Mutations at the interface of a nanobody designed against a Geothrix DUF3768 protein

The target, a DUF3768 domain-containing protein from Geothrix: MVMITRAGIQNERWRRLLSQEHPVSPLYARLYVTRGVHHHPRGYEALRWLLTCPTQTDDGINPWGDCDMLKVVLDGDTFYLKVDCYARSWGPNEASEDPANDEMTTRVYTCMLAGEY

The starting binder, a nanobody (VHH) of 124 residues: QVQLVESGGGLVQAGDSLTLSCAASGRIYSIKAMGWFRQHPGKEREFVASIVLRVGITYYADSVKGRFTISRDDVKNMVYLQMNSLKPEDTAVYYCAASRLNPNLDSPDWYKYWGQGTQVTVSS

Backbone model:
């Protein structure tokens, strides 16, 4: 069992907030669905599972406790939900310097098929 | 915060094999992806290969697919590029790169950390 980091706690908090029906500010968290998931017969079922499932602490998918990737297999197809913690100020290549600090971090969640990775 | 040091470059003949190594040190526990890029004289850096460390998924430029293999050694915190069937067109400075983001792109813009490079020269 892997201990959840401070960043992992926030990654899980915002994942749960994105699963709810009220708005989440795009400054804090954004959700994207790839074309493959959108067109897959069970793509939105996979997305709902990945947004609502319990925290995955298995060291196979979450070895550092950051909770920054989840997976589900439906009909033999592997779906991921990954999160990238971007710096607020900038740019697609700027990682947050402190992912546990929500005021410095924009979390981008992406649901994708493994083949789209 | 993260230091990358390449090794294993050199002068070889066409058809030879060569293994490049990249040692990562510093705050390496949050690195999500590592890759190899190369820069031919007078040109921009181009993608060679990358690996997503969490899941082991690898990507290759078309020009090296089937000849080059990227791999990792989690015990030694090393990433390798095995280069087989080398051609004169593979002559370049090879750079190791790393990202704390989980990119699915072959662009150098996604990688924050870079080594100083190692020269590979393939004579005909």
């Amino acid at each position: 069992m892997v201990m959840i980091t401070r960043a992992g706690i926030q990654n899980e908090r915002w994942r749960r907030l994105l699963s709810q029906e009220h708005p989440v500010s795009p400054l804090y968290a954004r959700l994207y669905v790839t074309r493959g998931v959108h067109h897959h017969p069970r793509g939105y079922e996979a997305l709902r599972w990945l947004l609502t499932c319990p925290t995955q602490t298995d060291d196979g998918i979450n070895p550092w406790g950051d909770c920054d990737m989840l997976k589900v297999v439906l009909d033999g197809d592997t779906f991921y939900l990954k999160v990238d913690c971007y710096a607020r100020s900038w740019g697609p290549n700027e990682a947050s310097e402190d992912p546990a600090n929500d005021e410095m971090t924009t979390r981008v969640y992406t649901c994708m098929l493994a083949g789209e990775y | 915060q993260v230091q990358l040091v390449e090794s294993g470059g050199g002068l070889v003949q066409a058809g030879d094999s060569l293994t490049l190594s990249c040692a990562a040190s510093g705050r390496i526990y949050s690195i999500k992806a590592m890759g190899w890029f190369r820069q031919h004289p007078g040109k921009e850096r181009e993608f060679v290969a990358s690996i997503v460390l969490r899941v082991g998924i690898t990507y290759y430029a078309d020009s090296v697919k089937g000849r080059f293999t990227i791999s990792r050694d989690d015990v030694k915190n090393m990433v390798y590029l095995q280069m087989n069937s080398l051609k004169p067109e593979d002559t370049a400075v090879y750079y190791c790169a790393a990202s704390r983001l989980n990119p699915n792109l072959d662009s150098p813009d996604w990688y924050k950390y870079w080594g100083q490079g190692t020269q590979v020269t393939v004579s005909s």

The site combines target strands, which carry Tyr80, Lys82, Asp84 and Tyr86, with the loops around Trp64 and Asn93 and the terminal Tyr117. At the start, the binder's CDR1 reaches target Asp68, its CDR2 spans the Trp64 loop and Tyr117, and its CDR3 lies across the strands and the Asn93 loop. Numbering is sequential along each chain and follows no antibody scheme.

All structures and effects on binding are computed by a predictive model, not measured. Each design is made from, and compared with, the best one so far, called the template.

1. With S30R in CDR1, the design scores above the starting nanobody. Ser30 has no stable partner on the target, whereas the longer, positively charged arginine forms a salt bridge with target Asp66. Binder Arg100 and Tyr111 also gain hydrogen bonds to target Ser96 and Asn93, respectively, so the benefit may extend beyond the new charge pair. The mutation is carried forward.

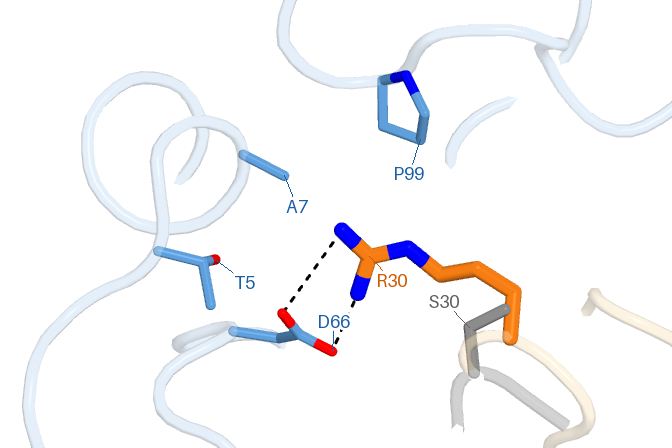
The S30R mutation near target Asp66 and Pro99, with the old side chain in gray, the new one in orange and target residues in blue. Throughout, dashed lines are the polar contacts of just the one model drawn; the discussion ignores those that don't recur across predictions.

2. The calculation favors the pair I57K in CDR2 and N102S in CDR3. Ile57 rests against target Tyr117, while Lys57 hydrogen-bonds to that residue's backbone. Ser102 gives up the asparagine's contacts with Tyr117, keeps a backbone hydrogen bond to target Asp84, and makes side-chain hydrogen bonds to both Lys82 and Asp84. A short hydroxyl plausibly suits this charged pair, although the effects of the two mutations cannot be separated. Both enter the template.

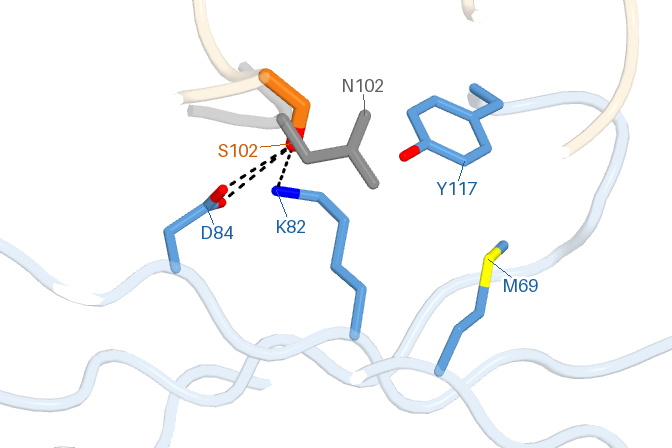
The N102S mutation beside target Lys82, Asp84 and Tyr117.

3. S107N in CDR3 leaves predicted affinity essentially unchanged. Neither serine nor asparagine makes a lasting contact with the target, so exchanging these small polar groups probably matters little. Binder Arg54 picks up packing against target Trp64 without evident benefit, and the template keeps Ser107.

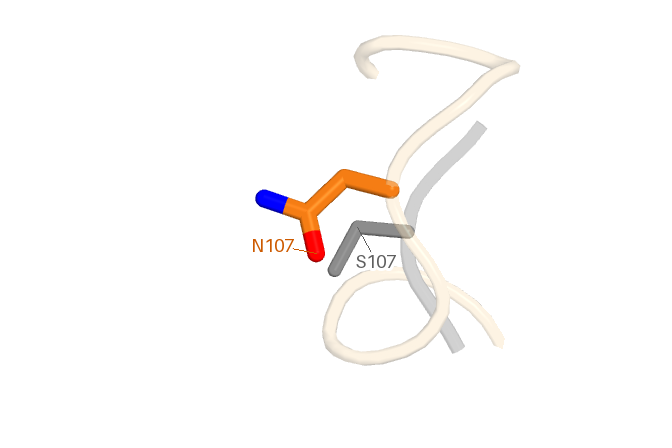
The S107N mutation, with no target residue close enough to be drawn.

4. A design combining Y29H, Y59F and K112L, one in each CDR, is inferior by the score. His29 lies against target Trp64, as the tyrosine does. Phe59 still meets target Tyr117 but lacks the hydroxyl that bonds to its backbone, and Leu112 trades a salt bridge with target Glu94 for a glancing contact with Asn93. Either lost polar interaction could explain the decline, and none of the mutations is kept.

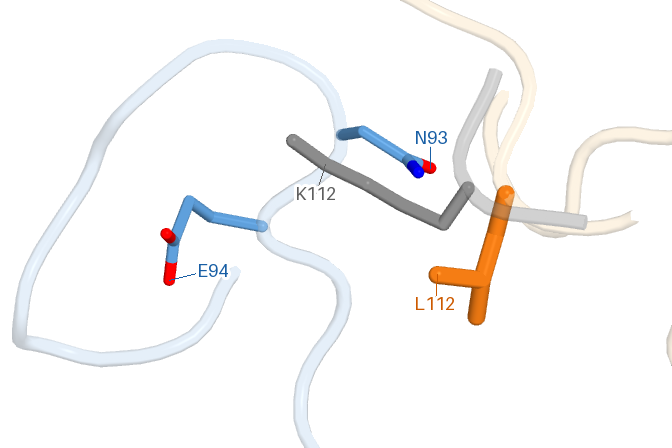
The K112L mutation near target Asn93 and Glu94.

5. L101H in CDR3 makes the nanobody far less likely to bind, by the model. Leu101 sits between a target strand and loop, touching Asp84, Tyr86, Asn93, Glu94 and Ala95. Histidine retains only Tyr86, Asn93 and Ala95, and binder Lys57 loses its hydrogen bond to target Tyr117. A flat, polar ring seems a poor substitute for a branched hydrocarbon in this space. Leucine stays.

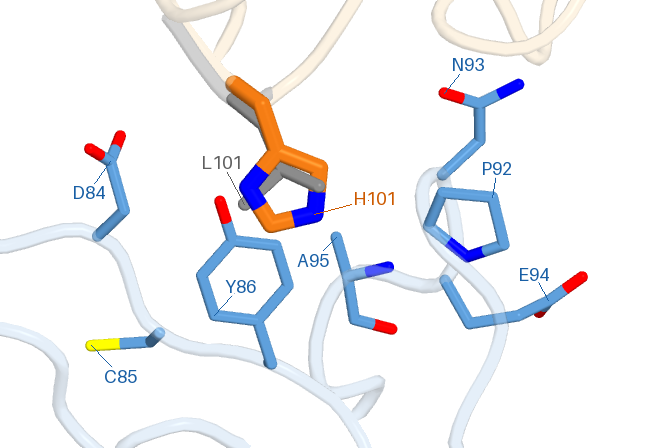
The L101H mutation among target Asp84, Tyr86, Asn93, Glu94 and Ala95.

6. The Y29W design scores level with the template. Both aromatic side chains at this CDR1 position lean on target Trp64, and the larger indole finds no additional partner. Extra ring surface apparently adds nothing here, and the mutation is not adopted.

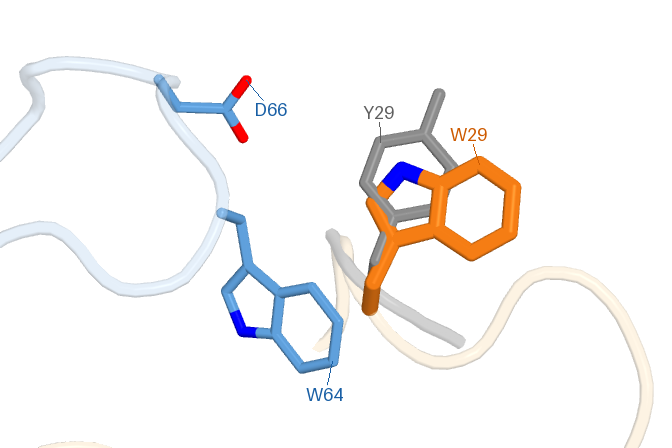
The Y29W mutation beside target Trp64 and Asp66.

7. When Y29S in CDR1 is combined with R100L and D106T in CDR3, predicted affinity increases. Ser29 still touches target Trp64, and position 106 has no regular partner before or after. Leu100 keeps the arginine's packing against target Ala95 but loses its salt bridge with Glu97 and its hydrogen bond to the Ser96 backbone. Binder Arg30 now bonds to that backbone, which may compensate while leucine provides a nonpolar surface for Ala95. No single mutation can be credited, and all three are carried forward.

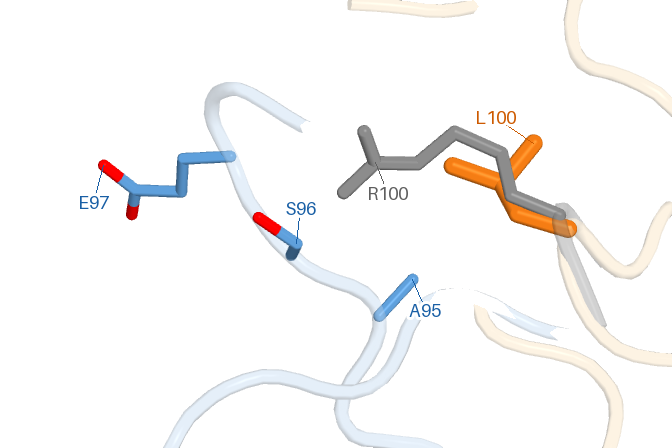
The R100L mutation alongside target Ala95, Ser96 and Glu97.

8. R27A in CDR1 is neither favored nor disfavored by the calculation. Arg27 only grazes target Glu97, and alanine has no persistent contact at all. The opposite charges seem too loosely associated to contribute much, and the template is unchanged.

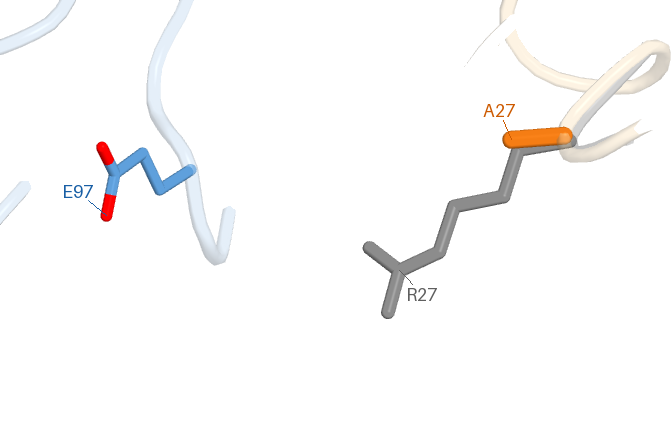
The R27A mutation near target Glu97.

9. S29Y, which restores the original CDR1 residue, scores about the same as the template. Serine and tyrosine both contact target Trp64 despite their difference in size. This reversal suggests that the gain in design 7 comes from R100L, D106T or both. Ser29 is retained.

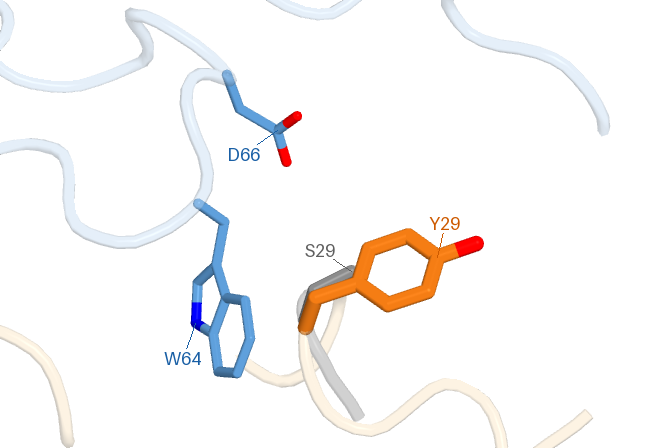
The S29Y mutation next to target Trp64 and Asp66.

10. With L101G, predicted affinity decreases sharply. Glycine removes the entire side chain that fits between target Asp84 and Tyr86 and the Asn93 loop, and it also makes the CDR3 backbone more flexible. The model can no longer place the binder reliably, so no new contacts can be described. The result is consistent with Leu101 acting as an anchor, and the template keeps it.

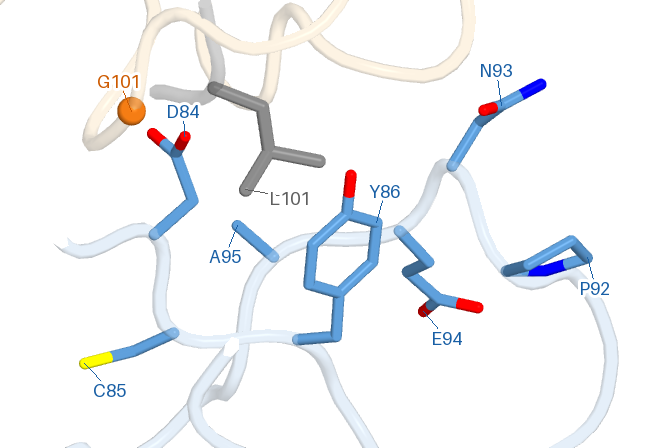
The L101G mutation with target Asp84, Tyr86 and the loop from Pro92 to Ala95.

11. The CDR3 pair L101W and W110M scores far below the template. Binder Leu101 and Trp110 share the surface of target Tyr86 and Asn93, with Trp110 also covering Pro92. After the mutations, the predicted arrangement is too uncertain to interpret. Tryptophan may be too bulky at 101, or methionine may fail to replace the broad ring at 110, and both mutations are discarded.

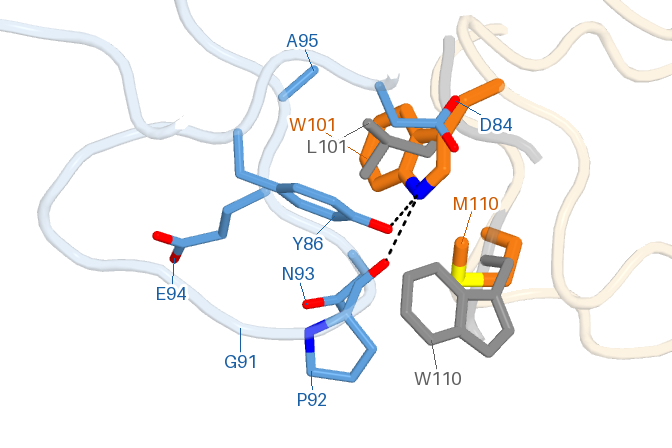
The L101W and W110M mutations around target Tyr86, Pro92, Asn93 and Ala95.

12. Together, S102A and P103L in CDR3 are strongly disfavored by the calculation. Ala102 makes backbone hydrogen bonds to target Lys82 and Asp84 and touches Tyr117, but it has no hydroxyl for the serine's side-chain bonds. Pro103 only brushes target Lys82 and Tyr86, and Leu103 only Tyr86. The cost could lie in the missing hydroxyl or in losing proline's restraint on the loop. Neither mutation is kept.

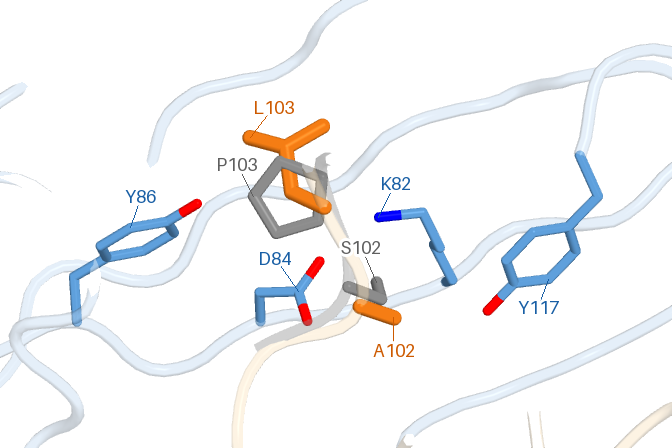
The S102A and P103L mutations facing target Lys82, Asp84, Tyr86 and Tyr117.

13. K32Y in CDR1 is markedly inferior by the score. In the template, Lys32 forms a salt bridge with target Asp84 and a hydrogen bond to the Val83 backbone. Tyrosine instead lies against target Lys82 and Tyr117 and hydrogen-bonds to the latter, while binder Val55 loses contact with target Met69 and Tyr80. The new interactions apparently cannot replace a positive charge in this acidic region, and the ring may also disturb CDR2 packing. Lys32 remains.

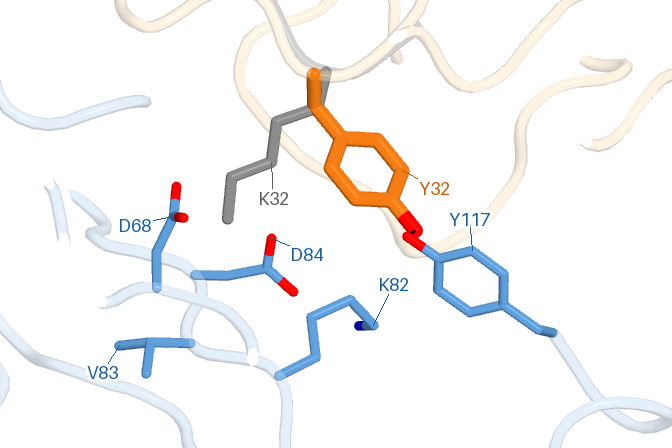
The K32Y mutation among target Asp68, Lys82, Val83, Asp84 and Tyr117.

14. A design carrying S29Y in CDR1 with P103I and S107D in CDR3 is about as likely to bind as the template, by the model. Tyr29 maintains the contact with target Trp64, Ile103 skims Tyr86, and Asp107 finds no consistent partner. Because proline can be replaced in this setting, S102A becomes the likelier cause of the loss in design 12, although isoleucine and leucine need not behave alike. The template stands.

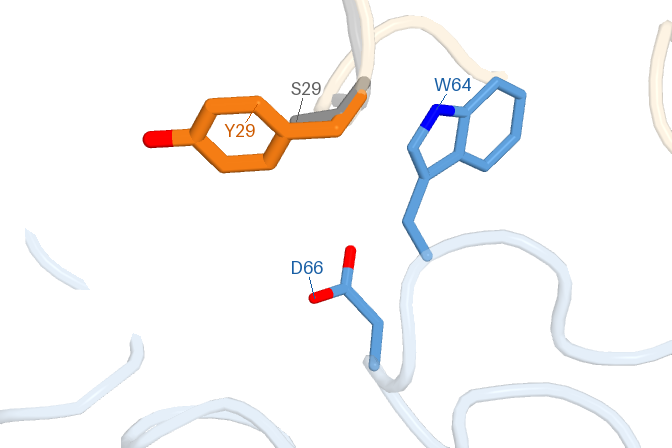
The S29Y mutation of this design, with target Trp64 and Asp66.

15. L100F in CDR3 is superior by the score. Like leucine, phenylalanine rests on target Ala95, and its broad ring may cover that small nonpolar group more fully. Elsewhere, binder Ile28 gains packing against target Trp64, as does binder Ser102 against Tyr117, so a subtle resettling of the interface may contribute. Phe100 joins the template.

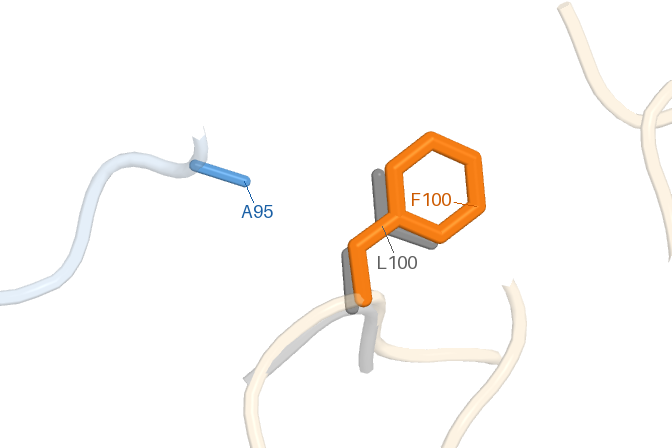
The L100F mutation beside target Ala95.

16. The V52I design scores below the template. Both residues at this CDR2 position contact target Tyr117. With isoleucine, binder Lys57 regains its hydrogen bond to the Tyr117 backbone, but binder Ser102 loses its packing against that residue. The added carbon may crowd an already well-surrounded tyrosine, and valine is retained.

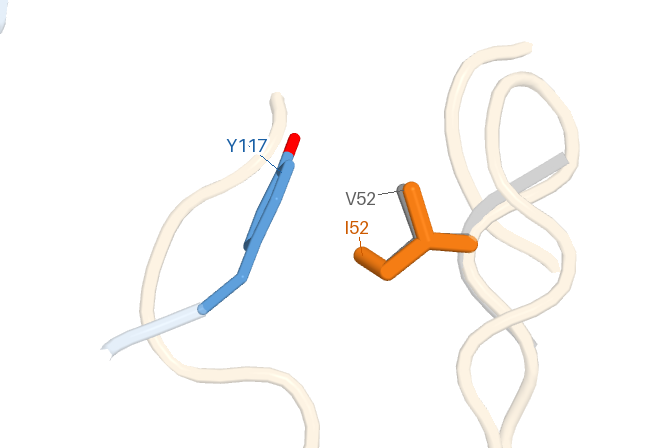
The V52I mutation next to target Tyr117.

17. L101N causes a large decrease in predicted affinity. Asparagine touches target Asp84 and Tyr86 but loses the leucine's contacts with Asn93, Glu94 and Ala95. The two side chains are similar in size, which suggests that this position needs nonpolar character as well as a suitable volume. The histidine and glycine results agree, and Leu101 stays.

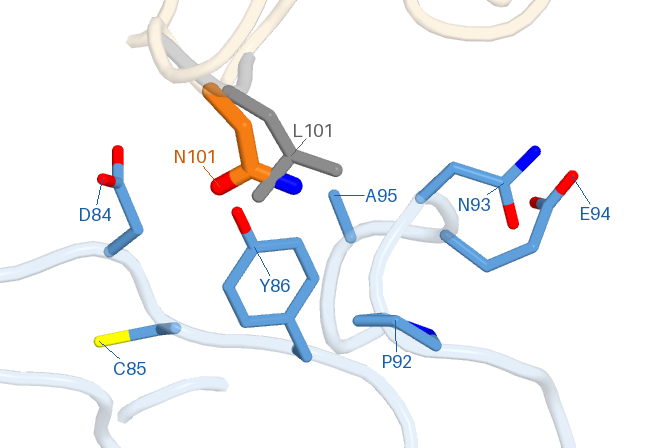
The L101N mutation between target Asp84 and Tyr86 and the Asn93 loop.

18. S29D in CDR1 is disfavored by the calculation. Aspartate touches target Trp64 just as serine does, so the contacts do not explain the difference. One possibility is repulsion from nearby target Asp66, which the uncharged serine, tyrosine and tryptophan would escape. The mutation is not adopted.

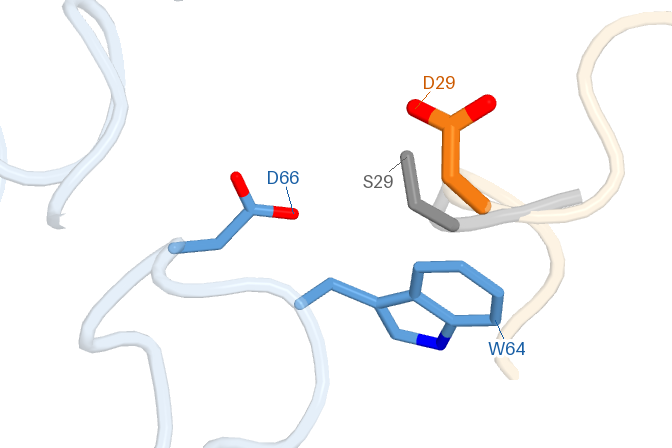
The S29D mutation near target Trp64 and Asp66.

Design 15 is the best overall. It carries Y29S, S30R, I57K, R100F, N102S and D106T, scores far above the starting nanobody, and has a confidently predicted interface.

Its sequence is: QVQLVESGGGLVQAGDSLTLSCAASGRISRIKAMGWFRQHPGKEREFVASIVLRVGKTYYADSVKGRFTISRDDVKNMVYLQMNSLKPEDTAVYYCAASFLSPNLTSPDWYKYWGQGTQVTVSS

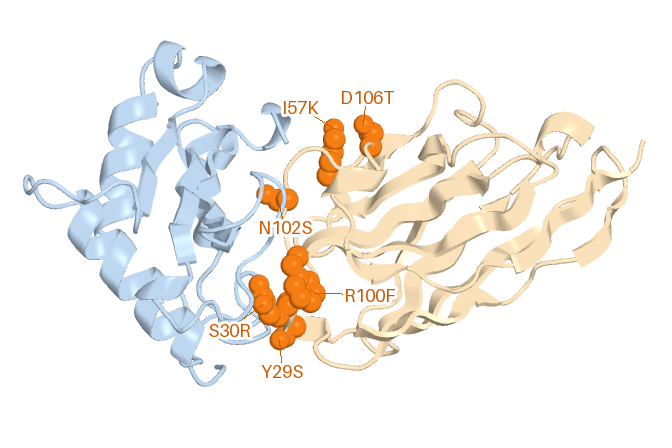
The final complex, with the target in pale blue, the binder in pale orange and the side chains that differ from the start as orange spheres.

Against this target, the predictions favor a CDR3 built around Leu101, whose medium-sized nonpolar side chain fits between target Tyr86 and the Asn93 loop. Binder Trp110 shares that surface, although its contribution is never isolated. At position 100, an aromatic ring over target Ala95 is preferred to leucine, and at 102 a small hydroxyl appears to suit target Lys82 and Asp84.

In CDR1 the predictions favor positive side chains. In the final complex, binder Lys32 pairs with target Asp68 and bonds to the Val83 backbone, while binder Arg30 has exchanged its initial partner, Asp66, for target Ser96 and Pro99. In CDR2, binder Arg54 also pairs with Asp68, and Val52, Val55, Lys57 and Tyr59 surround target Tyr117.

Binder positions 27 and 107 tolerate the substitutions tried, and 29 accepts serine or a large aromatic residue. The calculation argues against removing the side chain at 101 or making it polar, replacing Lys32 with tyrosine, enlarging Val52, and placing an acid at 29. Less certainly, because these changes occur only in combination, it also argues against giving up the hydroxyls of Ser102 and Tyr59 or the charge of Lys112.